The starting design was a 124-residue nanobody (VHH), modelled with all three CDR loops against a largely helical face of an RNase H type-1 domain-containing protein from Sphingomonas.

Target sequence: MKVFFDGGCRPAGMEWAVVIAGRAQFGDDLGPGTSMAAEWLALLAAIRLADAQGIDDPLFLGDAAAVIQQATGKVRCPSACRPYFEALPRPGSSLRIRYLRRTQNLAGIALDARRL

Starting nanobody: AVQLQASGGGFVQPGGSLRLSCAASGFTFRIANMGWFRQAPGKEREFVSYIEGLLGTTYYADSVKGRFTISRDNSKNTVYLQMNSLRAEDTATYYCAKIDVYSRFTSPSDVSYWGQGTQVTVSS

The predicted pose of the binder on its target:
Amino acid sequence: MKVFFDGGCRPAGMEWAVVIAGRAQFGDDLGPGTSMAAEWLALLAAIRLADAQGIDDPLFLGDAAAVIQQATGKVRCPSACRPYFEALPRPGSSLRIRYLRRTQNLAGIALDARRL
Amino acid sequence: AVQLQASGGGFVQPGGSLRLSCAASGFTFRIANMGWFRQAPGKEREFVSYIEGLLGTTYYADSVKGRFTISRDNSKNTVYLQMNSLRAEDTATYYCAKIDVYSRFTSPSDVSYWGQGTQVTVSS
């Protein structure tokens, strides 16, 4: 099942959106941070929500290429984001995380629509 | 180093209220699951409440549901336990805890770090 995630950083703080089966969930007012930190928080929230909902074989989809490369081990995680990397599920779990364009990211669309 | 400093314990009459605080340092607080456990004399340490870092979901032991409220303030790296309608059986040393697991396990073995306890005594 596809699990879309998107994070953003506004003056009021970091926020995230996760879309599973057409239903959006949000985190907001997460305090100050960066867009990269917000995307990491969105990925972690997506993983936790998929687990809480009992989703079998989730496919995580996002438009934060740098975070996806860090999370899959293709690029070294910056020291500021290492605590997020270390919060990923232990190596015995199968994580499928894939890039898609922002125009295809349902979580990004949901996050933007919420602000209107 | 991880530090958890609990405070706010004391003596209170039955039906009274107390608010416990736990100031945390040495880790990324906003993603950490935080909780409260308690231990009465002669008993094993038992789960009271926890709050997830990522989703903010709260969990309570059946014995405290409706009376206790856990909350967190990420700007102060602090977790709270508001205890209302206190009873004599709530008398215990209360421990703040950092919890390592994503599941709803409520065992002391799921705790990565313990704070020092704060005493709560409910007596007339």
């Amino acid at each position: 099942m596809k699990v879309f995630f998107d994070g953003g950083c506004r003056p009021a703080g970091m926020e995230w959106a996760v879309v599973i089966a057409g239903r959006a969930q949000f985190g907001d007012d997460l305090g100050p941070g960066t867009s990269m930190a917000a995307e990491w928080l969105a990925l972690l929230a997506a993983i936790r929500l998929a687990d809480a909902q009992g989703i079998d074989d989730p496919l995580f989809l996002g438009d934060a290429a740098a975070v996806i490369q860090q999370a899959t081990g293709k690029v070294r995680c910056p020291s500021a984001c290492r605590p997020y990397f270390e919060a990923l599920p232990r190596p015995g779990s199968s994580l499928r995380i894939r890039y898609l364009r922002r125009t295809q990211n349902l979580a990004g669309i949901a996050l933007d629509a919420r602000r209107l | 180093a991880v530090q958890l400093q609990a405070s706010g314990g004391g003596f209170v009459q039955p039906g009274g209220s107390l608010r416990l605080s736990c100031a945390a340092s040495g880790f990324t607080f906003r993603i950490a699951n935080m909780g409260w456990f308690r231990q009465a004399p002669g008993k094993e340490r038992e789960f009271v409440s926890y709050i997830e870092g990522l989703l903010g979901t709260t969990y309570y032991a059946d014995s405290v549901k409706g009376r206790f409220t856990i909350s967190r303030d990420n700007s102060k790296n602090t977790v709270y336990l508001q205890m209302n309608s206190l009873r004599a059986e709530d008398t215990a040393t209360y421990y703040c805890a950092k919890i390592d697991v994503y599941s709803r396990f409520t065992s002391p073995s799921d705790v990565s770090y313990w704070g020092q306890g704060t005493q709560v005594t409910v007596s007339s």

Every structure and binding outcome here is a prediction from a modelled interface, not a measurement. Residues are numbered sequentially along each chain, not by an antibody scheme.

In CDR1, Arg30 lay against target Met14 and Leu41, and Ile31 against target Tyr84. In CDR2, Glu52 formed a salt bridge with target Arg48, Leu54 met target Leu44, and Leu55 nestled among target Trp16, Ala45, Arg48 and Leu49. In CDR3, Tyr102 reached target Ala87, while Arg104 put a positive charge near the equally positive target Arg48. Each mutant was made from and compared with the current lead, initially this design.

Y102L replaced the binder tyrosine that rested on target Ala87 and hydrogen-bonded to its backbone. The swap was predicted to be neutral and was not kept. Leu102 instead touched target Ile47, Arg48, Leu88 and Pro89, while binder Val101 took over the contact with Ala87. The new nonpolar packing may have offset the lost hydrogen bond.

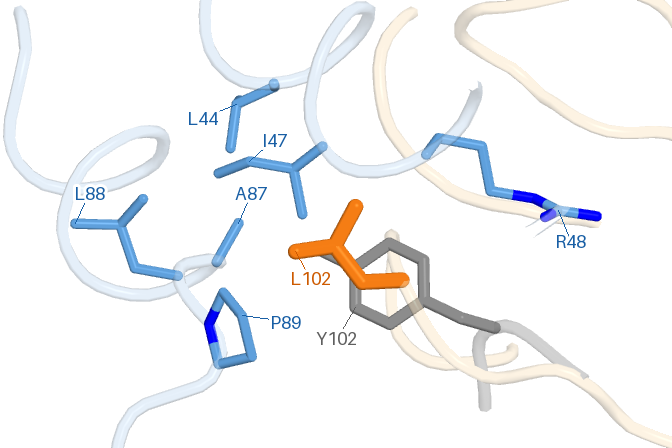
Y102L near target Ile47, Arg48, Ala87 and Pro89, with the old side chain gray, the new one orange and target residues blue. Here and below, any dashes link polar atoms that lie close in one sampled model; the description keeps to bonds found in a majority of the models.

T28S+I31Y+L55F changed binder Thr28, which grazed target Pro83 and Tyr84, along with Ile31 on target Tyr84 and Leu55 in the patch around target Trp16. Predicted affinity decreased, and the mutant could not be placed reliably. Two aromatic rings may have been too bulky for sites that held aliphatic side chains, though no single swap could be blamed.

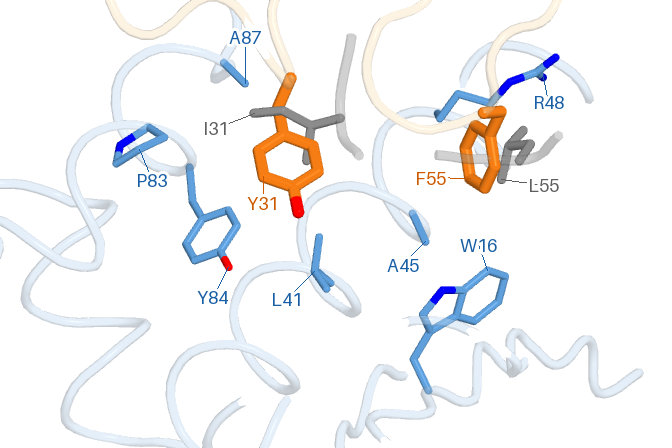
L55F and I31Y with target Trp16, Ala45, Arg48 and Tyr84.

T28G+I31D+L54T altered the same CDR1 pair beside target Tyr84, plus binder Leu54, the partner of target Leu44. The combination was computed to be strongly unfavorable, with no dependable binding geometry. Putting a charge and a small polar group in place of two hydrophobic side chains plausibly weakened the packing, and glycine may have loosened the loop.

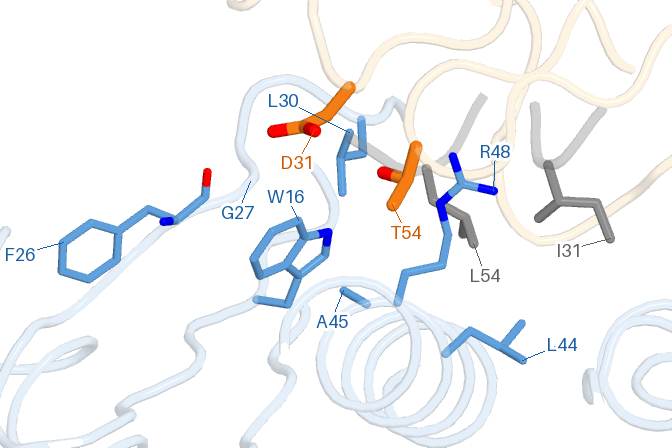
L54T and I31D with target Trp16, Leu30, Leu44 and Arg48.

T28N+R30G+L55Q exchanged the binder's lightly engaged Thr28, its Arg30 on target Met14 and Leu41, and its Leu55 by target Trp16 and Leu49. By the model, this mutant was much less likely to bind, and its position was uncertain. Glycine left no side chain to cover target Leu41, and glutamine brought an amide to a mostly greasy patch; either could have contributed.

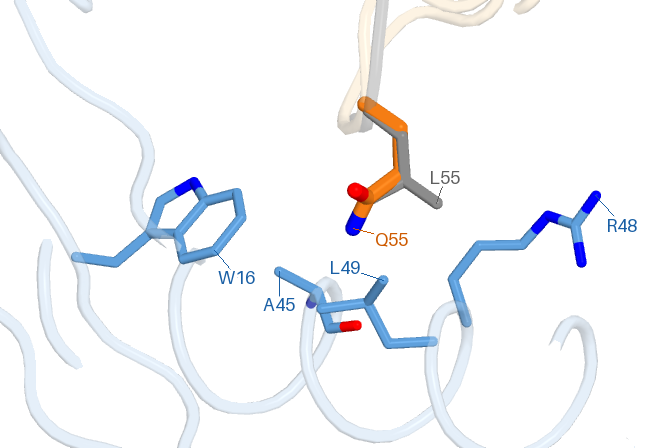
L55Q laid onto the earlier design's pose, beside target Trp16, Ala45, Arg48 and Leu49.

L54R changed only the binder leucine that leaned on target Leu44. The predicted effect was strongly negative, and no convincing complex emerged. Because the swap stood alone, it identified position 54 as sensitive. A long, charged side chain probably suited this nonpolar stretch of helix poorly, since burying a charge without a partner is costly.

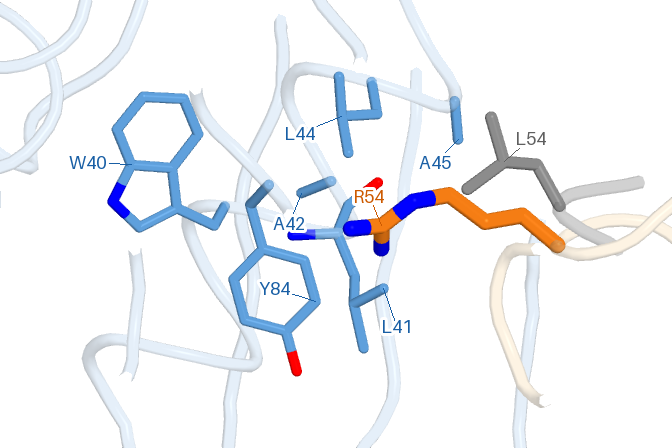
L54R superimposed on the earlier design's pose, among target Trp40, Leu41, Leu44 and Tyr84.

T28S+R30S+E52H substituted binder Thr28 at the edge of target Pro83 and Tyr84, Arg30 over target Met14 and Leu41, and Glu52, the salt-bridge partner of target Arg48. Predicted affinity decreased sharply, and the contacts could not be read with confidence. A mostly uncharged histidine would replace glutamate poorly, and serine at 30 would offer little nonpolar surface, but these effects were not separated.

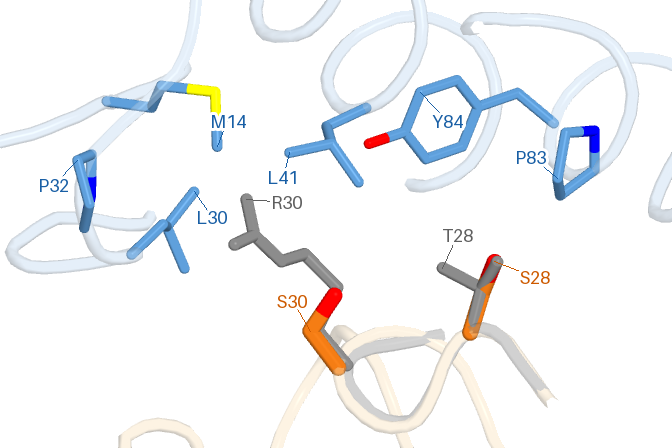
R30S and T28S overlaid on the earlier design's pose, with target Met14, Leu41, Pro83 and Tyr84.

R30Y+L55Y+Y102F made one swap in each CDR, at residues that had touched target Met14 and Leu41, the Trp16 patch, and Ala87, respectively. It was predicted to be highly deleterious, leaving no trustworthy pose. Crowding by the new tyrosines seemed a likelier cause than losing the hydroxyl at 102, which the neutral Y102L mutant had also lacked.

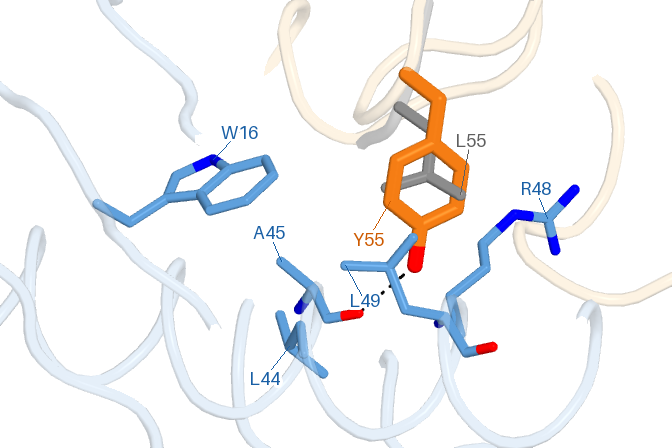
L55Y amid target Trp16, Leu44, Ala45, Arg48 and Leu49.

R30V put a short, branched side chain where the binder's arginine had stretched across target Met14 and Leu41. Predicted affinity increased greatly, and this mutant became the current lead. Val30 sat against target Leu30 and Leu41. Binder Thr28 settled onto target Tyr84, and Asn74 of the nanobody framework touched target Leu30 and hydrogen-bonded to the backbone of target Asp29. Binder Arg104 was also no longer close to target Arg48. A compact hydrophobic residue probably matched the two leucines better and let the whole nanobody seat more comfortably.

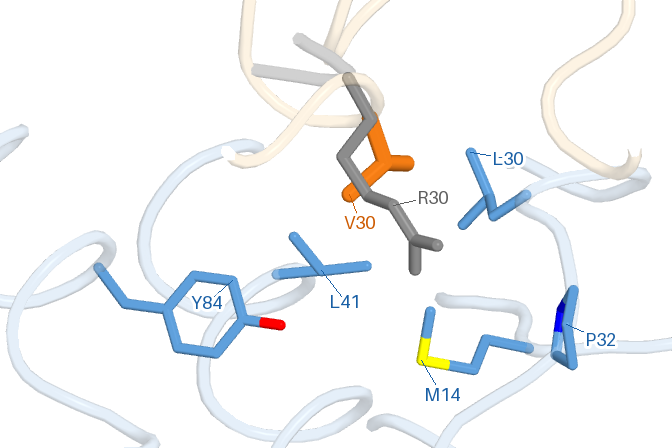
R30V with target Met14, Leu30, Pro32 and Leu41.

V30W exchanged that valine, lodged against target Leu30 and Leu41, for tryptophan. The swap was computed to be very unfavorable, and the nanobody found no well-defined position. Hydrophobicity alone was apparently insufficient here, as the indole ring likely needed more room than the site offered.

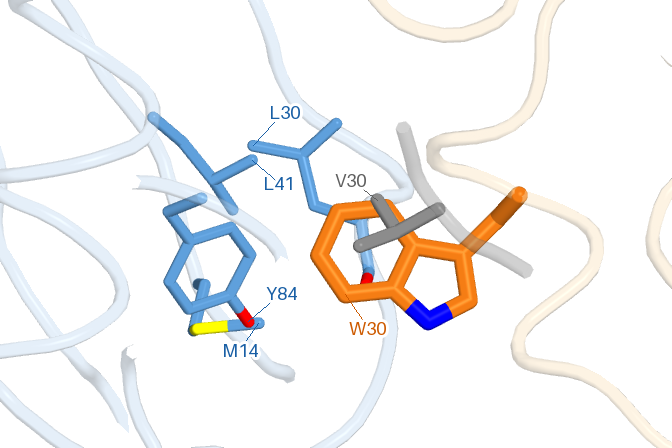
V30W beside target Met14, Leu30, Leu41 and Tyr84.

T28F placed a phenyl ring where the binder's threonine had rested on target Tyr84. The predicted effect was negative. Phe28 reached target Ala80 and Pro83 as well as Tyr84, so broader contact brought no predicted benefit, and the contacts did not explain the decline.

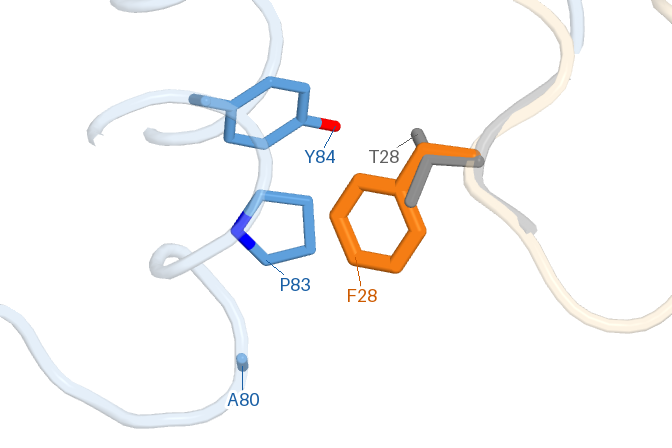
T28F next to target Ala80, Pro83 and Tyr84.

V30R+E52L+S103F replaced binder Val30 on the two target leucines, Glu52 opposite target Arg48, and Ser103, which had no consistent partner. The model made this mutant far less likely to bind and gave it no reliable placement. Restoring arginine reversed a large predicted gain, and leucine could not form the salt bridge, so both were plausible causes. The part played by Phe103 remained unknown.

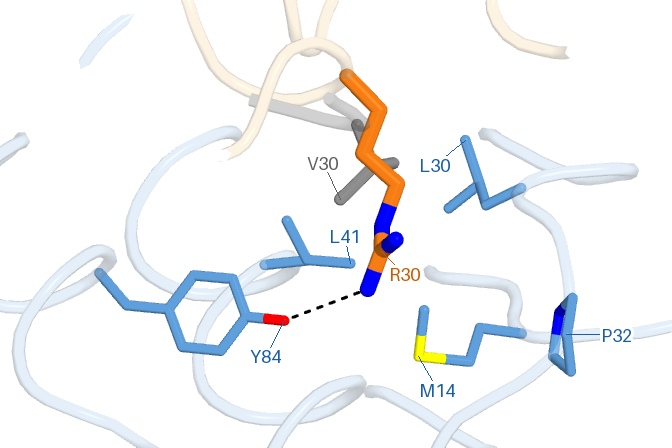
V30R near target Met14, Leu30, Pro32 and Leu41.

T28Q gave the binder a longer polar side chain at its contact with target Tyr84. Predicted affinity decreased. Gln28 touched target Pro83 and Tyr84, but binder Tyr102 lost a contact with target Arg48 that it had made in the current lead. The longer side chain may have shifted the nanobody enough to disturb CDR3.

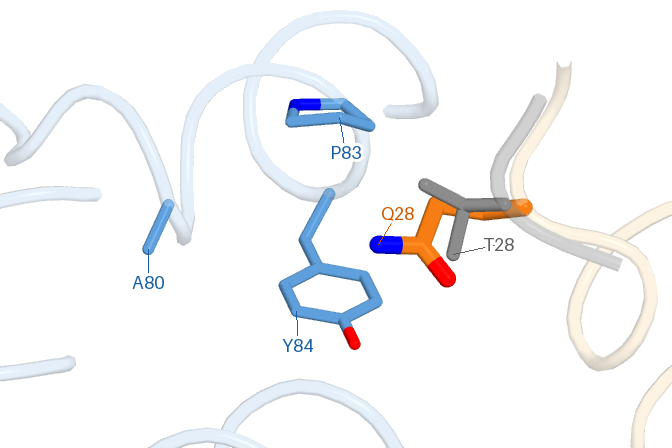
T28Q alongside target Ala80, Pro83 and Tyr84.

Y102W enlarged the binder ring that, in the current lead, lay against target Arg48 and Pro89. Predicted affinity was essentially unchanged, and tyrosine stayed. Trp102 kept both contacts, added target Ile47 and hydrogen-bonded to the backbone of target Ala87, while binder Ile31 lost a contact with target Pro83. The gains and the loss may have cancelled, and position 102 again appeared tolerant.

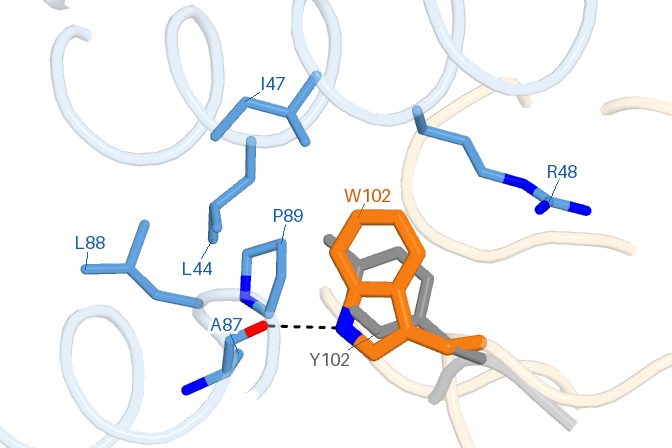
Y102W among target Ile47, Arg48, Ala87 and Pro89.

V30F introduced a single aromatic ring where the binder's valine met target Leu30 and Leu41. It was predicted to be severely deleterious, and no credible arrangement of the complex was found. Taken with arginine and tryptophan, phenylalanine suggested a size limit at this position.

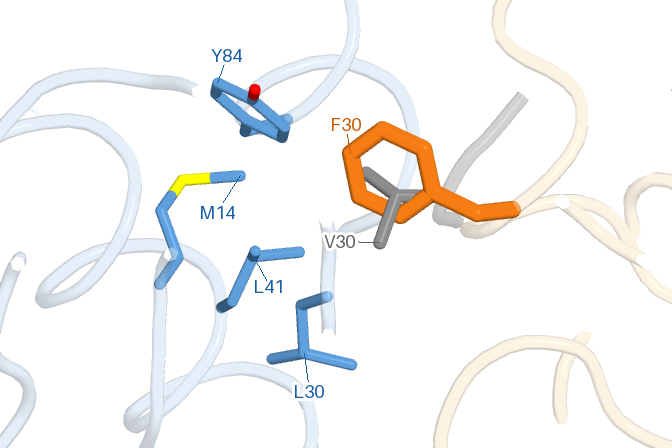
V30F with target Met14, Leu30, Leu41 and Tyr84.

T28N set a short amide in place of the binder threonine on target Tyr84. The swap was predicted to be neutral, so the current lead stood. Asn28 lay against target Pro83 and Tyr84 and hydrogen-bonded to the latter. That bond may only have repaid the cost of taking the amide out of water.

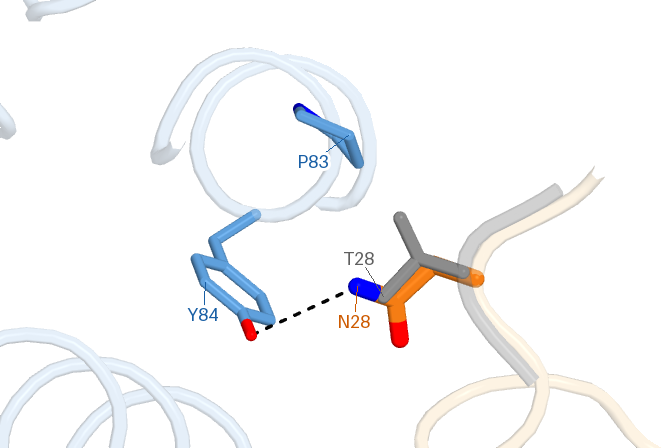
T28N beside target Pro83 and Tyr84.

T28Y turned the same threonine, still against target Tyr84, into tyrosine. The predicted effect was positive, and the mutant became the current lead. Tyr28 contacted target Pro83 and Tyr84 and formed a hydrogen bond to the backbone of target Ala80. Since phenylalanine had been computed to be unfavorable, the hydroxyl probably made the difference by anchoring the ring to a backbone site that the shorter polar residues had not bonded to.

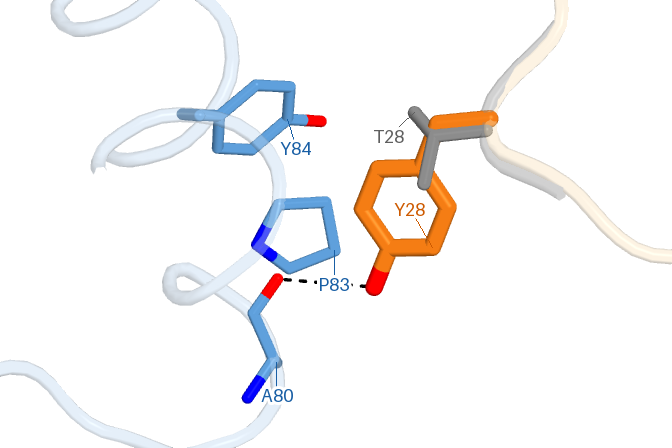
T28Y with target Ala80, Pro83 and Tyr84.

Y28T+I99G+V101P removed that tyrosine from target Ala80, Pro83 and Tyr84 and changed two binder CDR3 residues that had no lasting target contact. The combination was computed to be favorable and became the current lead. Thr28 again touched only target Tyr84, Gly99 made no stable contact, and Pro101 merely brushed target Arg48 and Ala87. Elsewhere, binder Tyr59 gained a hydrogen bond to target Arg48, and binder Tyr102 met target Leu44 and hydrogen-bonded to its backbone, although binder Ile31 parted from target Pro83. Because Y28T undid a predicted improvement, the gain probably came from CDR3, where flexible glycine and rigid proline could have reshaped the loop. Neither was tested alone.

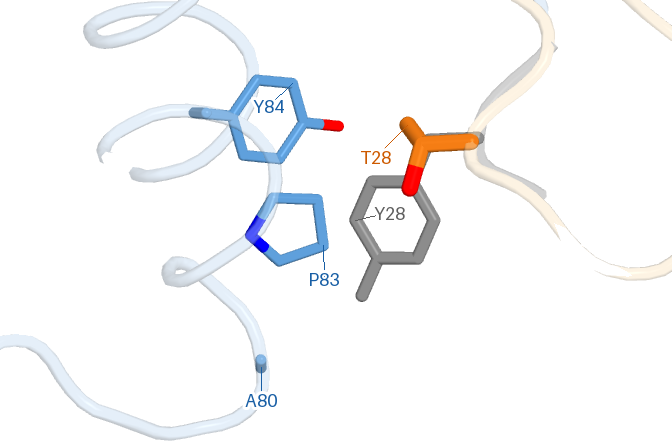
Y28T near target Ala80, Pro83 and Tyr84.

This mutant was the best design overall. It differed from the start by R30V+I99G+V101P, had a confidently modelled interface, and was predicted to be far more likely to bind.

Final nanobody: AVQLQASGGGFVQPGGSLRLSCAASGFTFVIANMGWFRQAPGKEREFVSYIEGLLGTTYYADSVKGRFTISRDNSKNTVYLQMNSLRAEDTATYYCAKGDPYSRFTSPSDVSYWGQGTQVTVSS

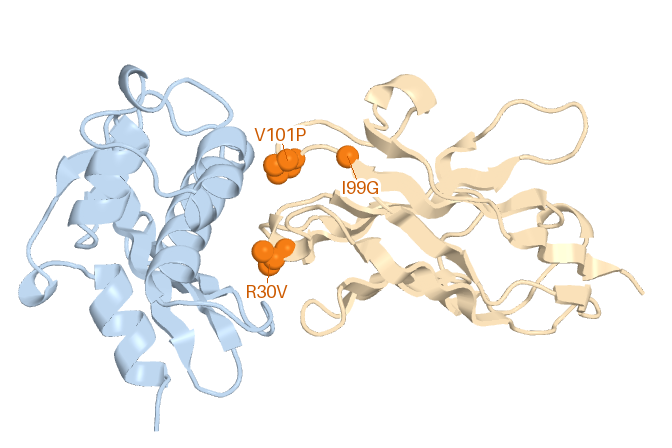
The whole final complex, with the target pale blue, the binder pale orange and the side chains that differ from the start as orange spheres.

On this target, the predictions favored a core of aliphatic binder residues: a compact valine at 30 against target Leu30 and Leu41, Ile31 on target Tyr84, Leu54 on target Leu44, and Leu55 among target Trp16, Ala45, Arg48 and Leu49. Polar contacts surrounded that core, with binder Glu52 and Tyr59 engaging target Arg48, and binder Asn74 and Tyr102 bonding to the backbone of target Asp29 and Leu44, respectively. Position 102 had also accepted leucine or tryptophan in earlier leads, and the best design carried glycine at 99 and proline at 101, probably for loop shape. At 28, threonine or asparagine sufficed and tyrosine was predicted to be beneficial, though it was never combined with the altered CDR3.

The predictions argued against arginine or large rings at binder position 30, arginine at 54, and phenylalanine or glutamine at 28. They also disfavored losing the acid at 52 or placing polar or aromatic residues at 31 and 55, although those cautions rested only on mutants with several swaps.